The starting design is a 63-residue minibinder directed at a DUF427 domain-containing protein from Pseudomonadota. A structure prediction model produced every structure and outcome described here, and none has been measured.

Target sequence: MNQQSTRHSASDHPIVIHRHRARVTVRVGSQIVADTCKALTVHEATLPLALYIPREDVNMALLERSIHRTHCPYKGDAHYYSTFADGTWLDNVAWTYETPLPQVAQIKGHLSFYPDRIDEIIEEPFA

Starting design: QVRRYRRGDPEVIAFALMRKVKQQRWYGKLDRATIESTIERLEKLNVPRKEEYIAFLRRLLAQ

Predicted complex (target, then binder):
Amino acid sequence: MNQQSTRHSASDHPIVIHRHRARVTVRVGSQIVADTCKALTVHEATLPLALYIPREDVNMALLERSIHRTHCPYKGDAHYYSTFADGTWLDNVAWTYETPLPQVAQIKGHLSFYPDRIDEIIEEPFA
Amino acid sequence: QVRRYRRGDPEVIAFALMRKVKQQRWYGKLDRATIESTIERLEKLNVPRKEEYIAFLRRLLAQ
Repeated sequence: MNQQSTRHSASDHPIVIHRHRARVTVRVGSQIVADTCKALTVHEATLPLALYIPREDVNMALLERSIHRTHCPYKGDAHYYSTFADGTWLDNVAWTYETPLPQVAQIKGHLSFYPDRIDEIIEEPFA
Repeated sequence: QVRRYRRGDPEVIAFALMRKVKQQRWYGKLDRATIESTIERLEKLNVPRKEEYIAFLRRLLAQ
């Protein structure tokens, strides 16, 4: 065993995932685009936390897959979704990792939304 | 204690700023001016973990 091996994402880029303890609702215009009691909270390094919502709790009919792609060396390749709301096209309001890297396998099948690109995120803590 | 997050709220602005910096850094497009303007904007916000974000950004400037 090589004791000089550098720790990867866990030591220099911590990613901690847990069940979010609130119902999460996402609104765009007059539409509820997501409503879940099964969101994941993702704490990544020095970034603000992000909520990951199971695809089954997202109204995918309101979303259109974008050609935009990004790569995260810690999570893998991201795909993006856009939406049309109130007569306006909103680019890349949500992202997802369809084949996340093993250390974040839990986020597979989940979407996360940019709160500055949608109208409202509501959190209702569980009792 | 329902929490609501809307465009323009300080926490939403901080989310956008830090995610933009992350993306630009990963693609090698993050410049000094963007880091400095992000610090200035964060200093005007009242958000949790503000000092942590600013400290991180200042460390990037020192590189």

The binder's first strand pairs with a target strand, with R3 and Y5 forming backbone hydrogen bonds to target E123 and I121. Binder R4 and R6 make salt bridges with target E120, and R7 with target D119. On the first helix, F15 nestles among target P48, A50, W95, Y114 and P115, while W26 and Y27 reach the target segment from T70 to Y74. Further along the binder, R49, Y53 and F56 meet the target loop from T46 to P48.

Each round mutates the running best, initially this design, and is compared with it. Mutations always refer to the binder.

## Round 1: positions 12 and 26

What happens with V12F and W26S? The modelled interaction gets much weaker. F12 trades target D116 for I121, and the small serine gives up tryptophan's contacts with target H13, P73 and Y74. Losing that broad ring is a plausible cause, though crowding at position 12 could also contribute.

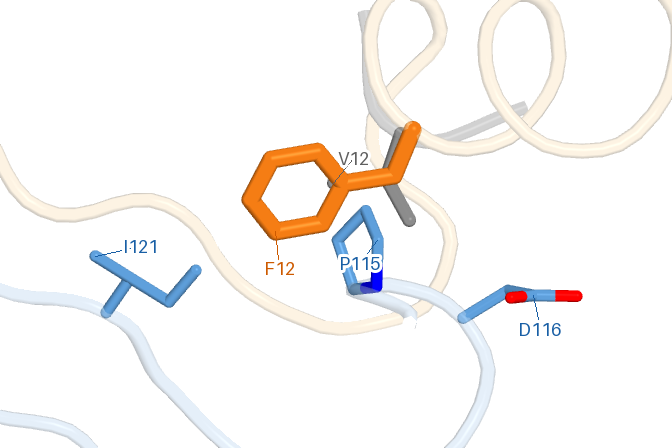
V12F beside target P115, D116 and I121, with the old side chain gray, the new one orange and target residues blue. Each close-up shows one of several predicted models, with close polar atoms joined by dashes; the text follows the consensus of the predictions, so the two can differ.

## Round 2: positions 5, 49 and 52

How do Y5F, R49I and E52M fare? Together they are predicted to be strongly deleterious. F5 keeps tyrosine's contacts, but I49 cannot replace arginine's hydrogen bond to the target L47 backbone, and M52 loses a faint contact with target A45 and T46. The lost bond is a likely suspect, without being isolated.

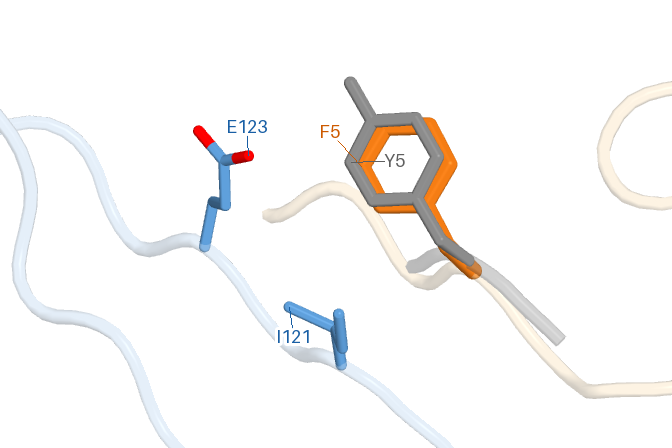
Y5F beside target I121 and E123.

## Round 3: position 15

What does F15Y do? It is predicted to destabilize the complex. The ring still meets target P48 and P115 but loses A50, W95 and Y114. The added hydroxyl may keep it from settling as closely into this largely nonpolar pocket.

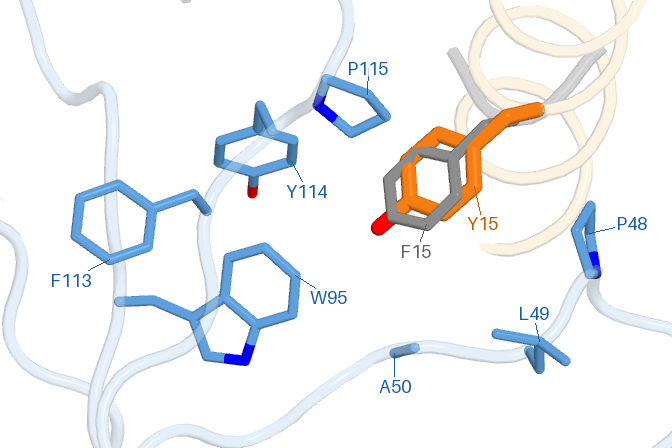
F15Y among target P48, A50, W95, Y114 and P115.

## Round 4: positions 4 and 6

What follows from R4S and R6E? The modelled interaction gets far weaker, and the binder has no reliable placement. Both arginines had paired with target E120. Removing them and adding a negative charge near that glutamate probably turns attraction into repulsion.

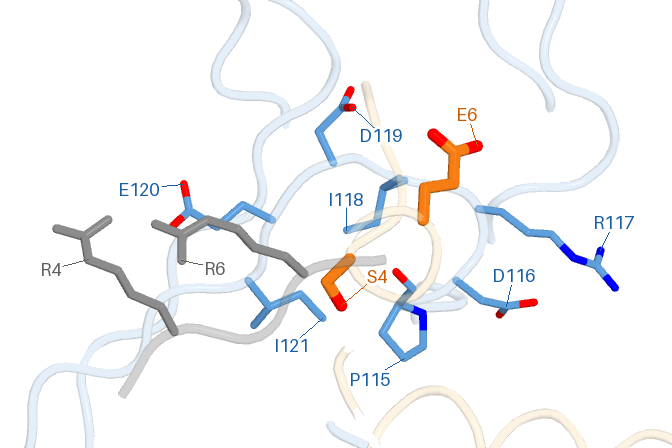
R6E and R4S near target D119, E120 and I121, with the variant laid onto the earlier pose.

## Round 5: positions 5 and 12

How does the complex respond to Y5W and V12I? It is predicted to be greatly destabilized. Both residues keep their target partners, and W5 even adds a hydrogen bond to target E123, so the contacts do not explain the result.

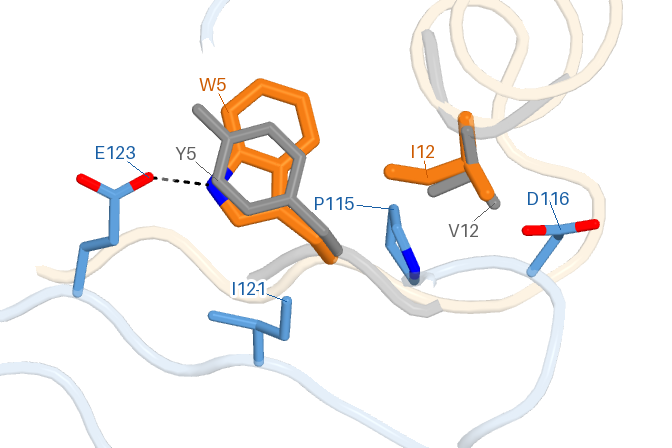
Y5W and V12I beside target P115, D116, I121 and E123.

## Round 6: positions 4, 7 and 15

What comes of R4M, R7S and F15H? The combination is predicted to be highly deleterious, leaving the binding position uncertain. It removes the arginines that paired with target E120 and D119 and gives the pocket a smaller, more polar ring. Any of these changes could matter.

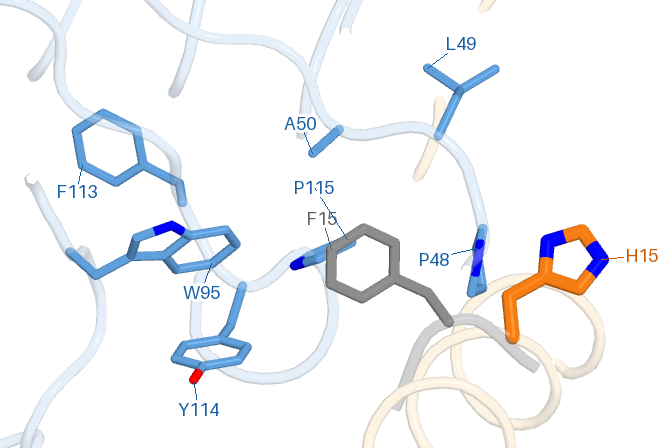
F15H with target P48, A50, W95, Y114 and P115.

## Round 7: positions 5 and 53

What is the effect of Y5D and Y53N? The modelled interaction weakens sharply, and no dependable arrangement emerges. The rings that lay against target I121 and E123, and against T46 and P48, are gone. Aspartate also pairs poorly in strands and may be repelled by this acidic one.

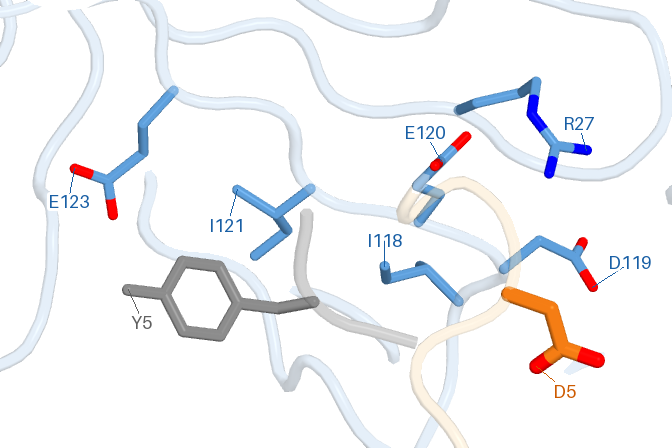
Y5D near target E120, I121 and E123, with the variant laid onto the earlier pose.

## Round 8: positions 5 and 49

Where do Y5K and R49L lead? They are predicted to destabilize the complex severely. K5 keeps the backbone pairing and gains a salt bridge with target E123, but loses the ring's close fit against I121. L49 forfeits the hydrogen bond to target L47. The new charge pairing apparently cannot offset these losses.

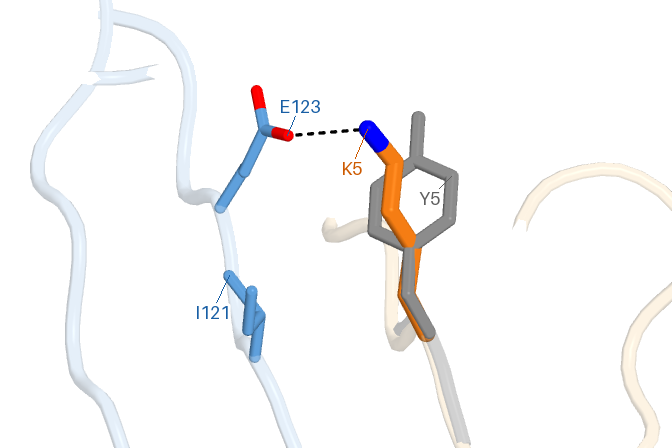
Y5K beside target I121 and E123.

## Round 9: positions 4, 19 and 49

How about R4L, R19K and R49V? These are predicted to be very deleterious, and the binder cannot be placed with confidence. The arginines had engaged target E120 and the backbone of P48 and L47. Lysine keeps the charge but offers fewer hydrogen-bond donors, while leucine and valine side chains offer neither.

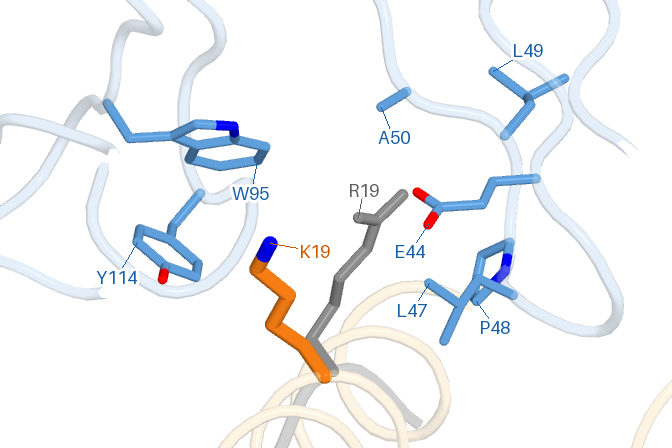
R19K near target L47, P48, W95 and Y114.

## Round 10: positions 7 and 19

What changes with R7L and R19G? The modelled interaction gets weaker. L7 rests against target D116 but loses the salt bridge to D119 and the hydrogen bonds to the D116 and I118 backbone. G19 leaves target L47 and P48 and may also loosen the helix.

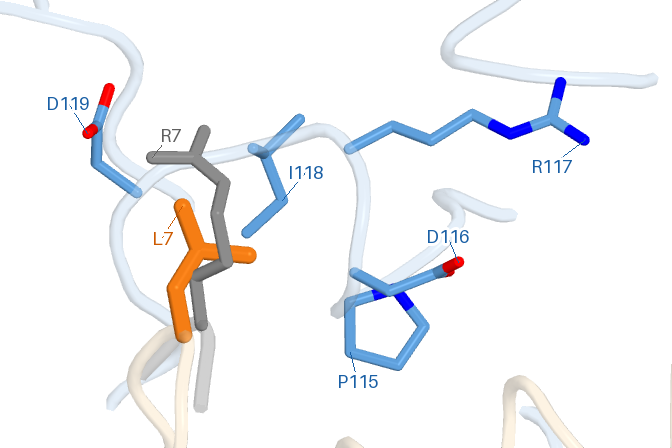
R7L beside target D116, I118 and D119.

## Round 11: position 1

What does Q1P bring? It is predicted to be beneficial, and the variant becomes the running best. Like glutamine, proline only grazes target E123 and P125, so its own contacts offer no explanation. Elsewhere, binder R19 gains contact with target W95, and binder K22 no longer sits close to the like-charged target K75. These small shifts may account for the gain.

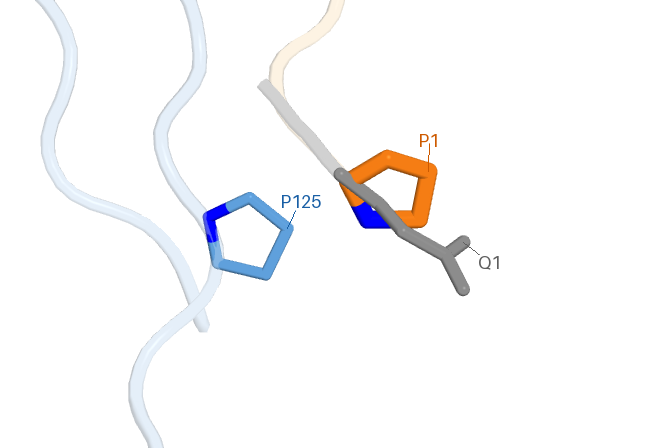
Q1P beside target P125.

## Round 12: positions 15, 22 and 46

How do F15W, K22Y and N46D play out? The modelled interaction gets stronger, and all three join P1 in the running best. W15 trades target A50 for Y114 and donates a hydrogen bond to the target L49 backbone. Where lysine met only target L47, Y22 also covers H13, A45 and T46 and bonds to the T46 backbone. Binder D46 makes no lasting contact. The larger aromatic surface probably helps, but no one mutation can take the credit.

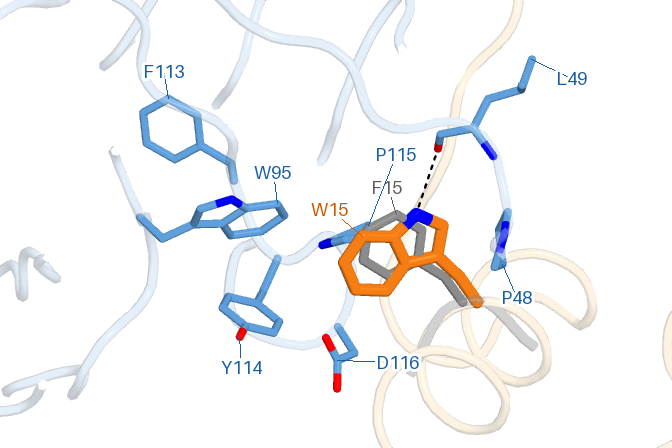
F15W among target P48, L49, W95, Y114 and P115.

## Round 13: positions 14 and 49

What results from A14S and R49N? The pair is predicted to destabilize the complex. S14 loses a marginal contact with target P48. Asparagine, probably too short, lacks the hydrogen bonds that R49 makes in the running best to target H43 and the L47 backbone. Binder E52 and Y53 also lose contact with target T46.

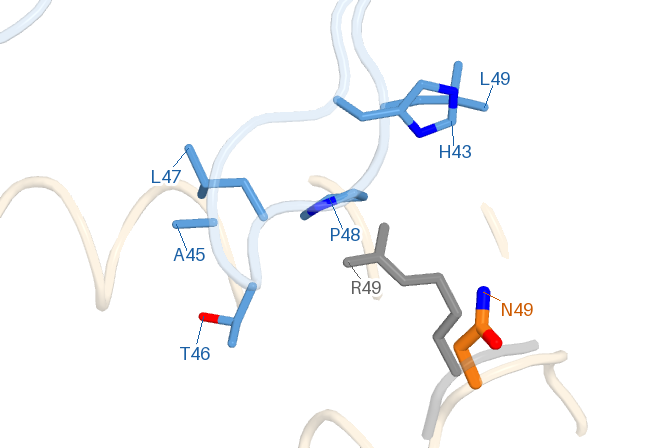
R49N near target H43, T46, L47 and P48.

## Round 14: positions 27, 52 and 53

What do Y27R, E52L and Y53I do? The modelled interaction becomes much weaker. The new arginine loses target T70 and H71, L52 leaves T46, and I53 only brushes T46 while giving up P48. Binder R49 loses its bond to target L47 too, suggesting a general loosening around that loop.

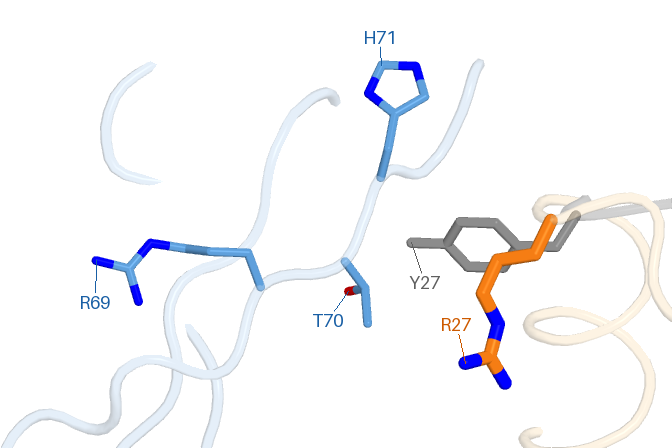
Y27R near target R69, T70 and H71.

## Round 15: positions 5, 7 and 52

How does the design take Y5D, R7Q and E52P? They are predicted to be severely deleterious, with no trustworthy binding position. Aspartate replaces the ring beside target E123, glutamine cannot form the salt bridge with target D119, and proline may distort the helix facing target T46.

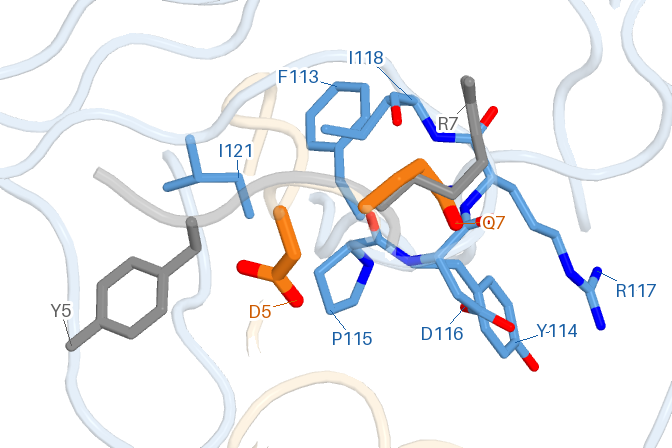
Y5D and R7Q near target D116, I118 and I121, with the variant laid onto the earlier pose.

## Round 16: positions 52 and 56

What happens under E52Q and F56Q? The modelled interaction weakens. Both original residues leaned on target T46, whereas Q52 has no lasting contact and Q56 hardly reaches it. Binder Y22 also loses its bond to the T46 backbone. Flexible, polar glutamines probably cover this spot less well.

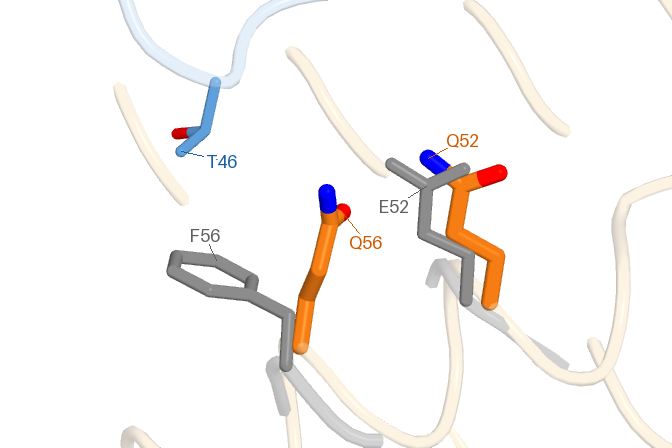
E52Q and F56Q beside target T46, with the old binder laid onto the new pose.

## Round 17: positions 23 and 27

What is the outcome of Q23E and Y27E? They are predicted to stabilize the complex, and both enter the running best. E23 keeps glutamine's hydrogen bond to target Y114 and now nestles against that residue too. E27 preserves tyrosine's contacts with target T70 and the H71 backbone, and binder W26 gains target E44. A charged acceptor may suit the Y114 hydroxyl better, though the mutations are not separated.

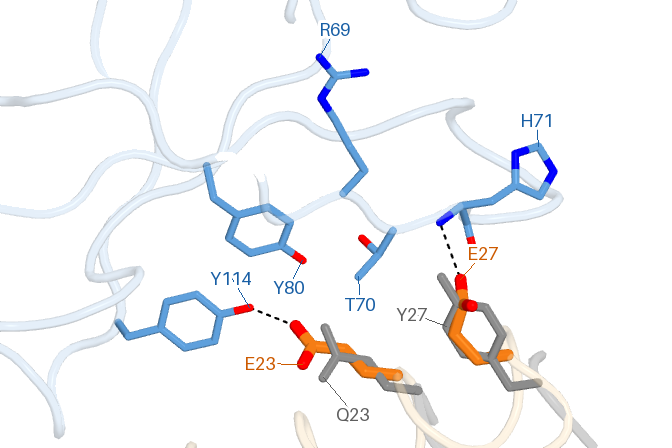
Y27E and Q23E with target T70, H71 and Y114.

## Round 18: position 15

What about W15Y? It is predicted to be neutral, and the running best keeps W15. Tyrosine retains target P48 and P115 but loses W95, Y114 and the bond to L49. Binder Y22 gains a hydrogen bond to target T46, which may compensate. Unlike in round 3, tyrosine carries no clear cost, perhaps because more of the helix now engages the target.

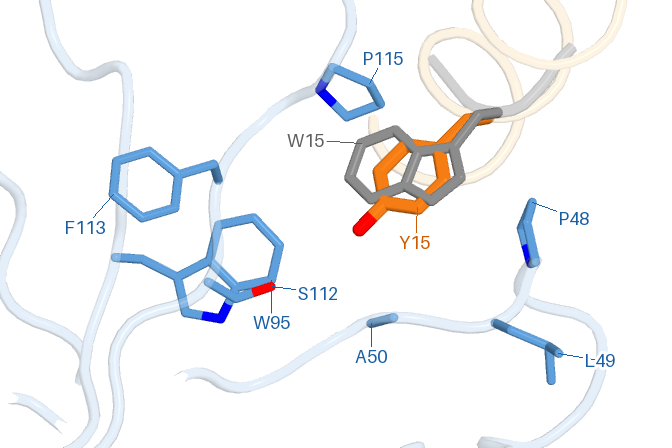
W15Y among target P48, L49, W95 and P115.

## Round 19: position 27

What does the charge reversal E27K do? The modelled interaction is essentially unchanged, and E27 stays. Lysine loses the contacts with target T70 and H71, so these seem dispensable. This points, indirectly, to E23 as the likelier source of the gain in round 17.

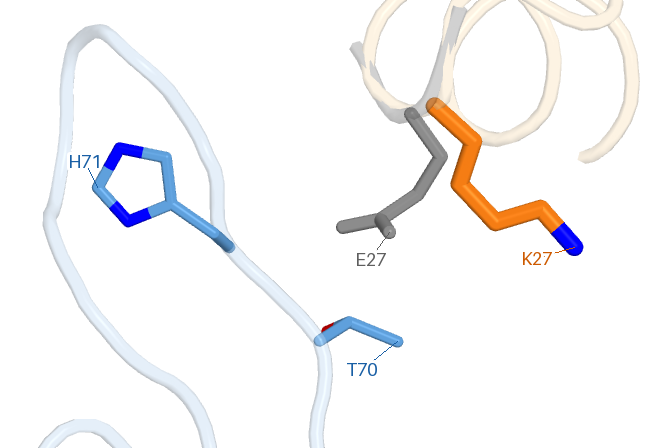
E27K near target T70 and H71.

## The best design and what the target wants

The best design overall comes from round 17 and carries Q1P, F15W, K22Y, Q23E, Y27E and N46D. Its interface is modelled with confidence, and its predicted binding is far stronger than at the start.

Final design: PVRRYRRGDPEVIAWALMRKVYEQRWEGKLDRATIESTIERLEKLDVPRKEEYIAFLRRLLAQ

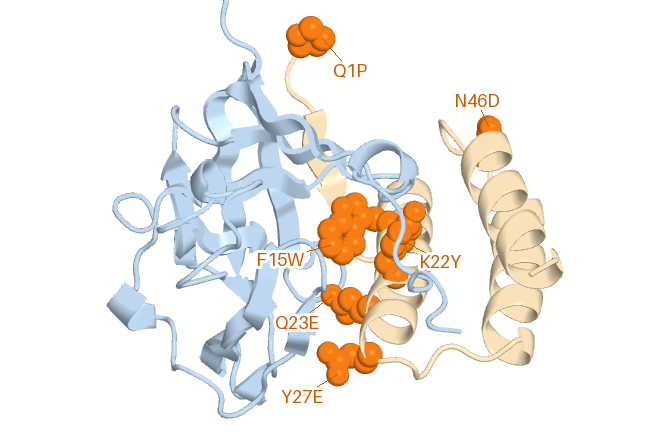
The whole final complex, with the target pale blue, the binder pale orange and side chains that differ from the start as orange spheres.

The predictions favor a binder strand paired with target I121 and E123, with tyrosine at position 5 and arginines at 4, 6 and 7 facing target E120 and D119. On the first helix, they favor valine at 12, an aromatic ring at 15 between target P48 and P115, and arginine at 19. Y22 covers target A45 to L47, E23 bonds to target Y114, and W26 supplies a broad ring by target H13 and P73. Around target T46 to P48, they favor keeping the binder's long hydrogen-bond donor R49, along with E52 and the aromatic Y53 and F56. Proline is preferred to glutamine at position 1, while position 27 accepts either charge.

The predictions argue against acidic residues on the binder strand, extra bulk at 12, shorter side chains at 49, and replacing the rings at 26, 53 and 56 with smaller residues. Most of these preferences come from combined mutations, so they are firmer for each patch than for any single position.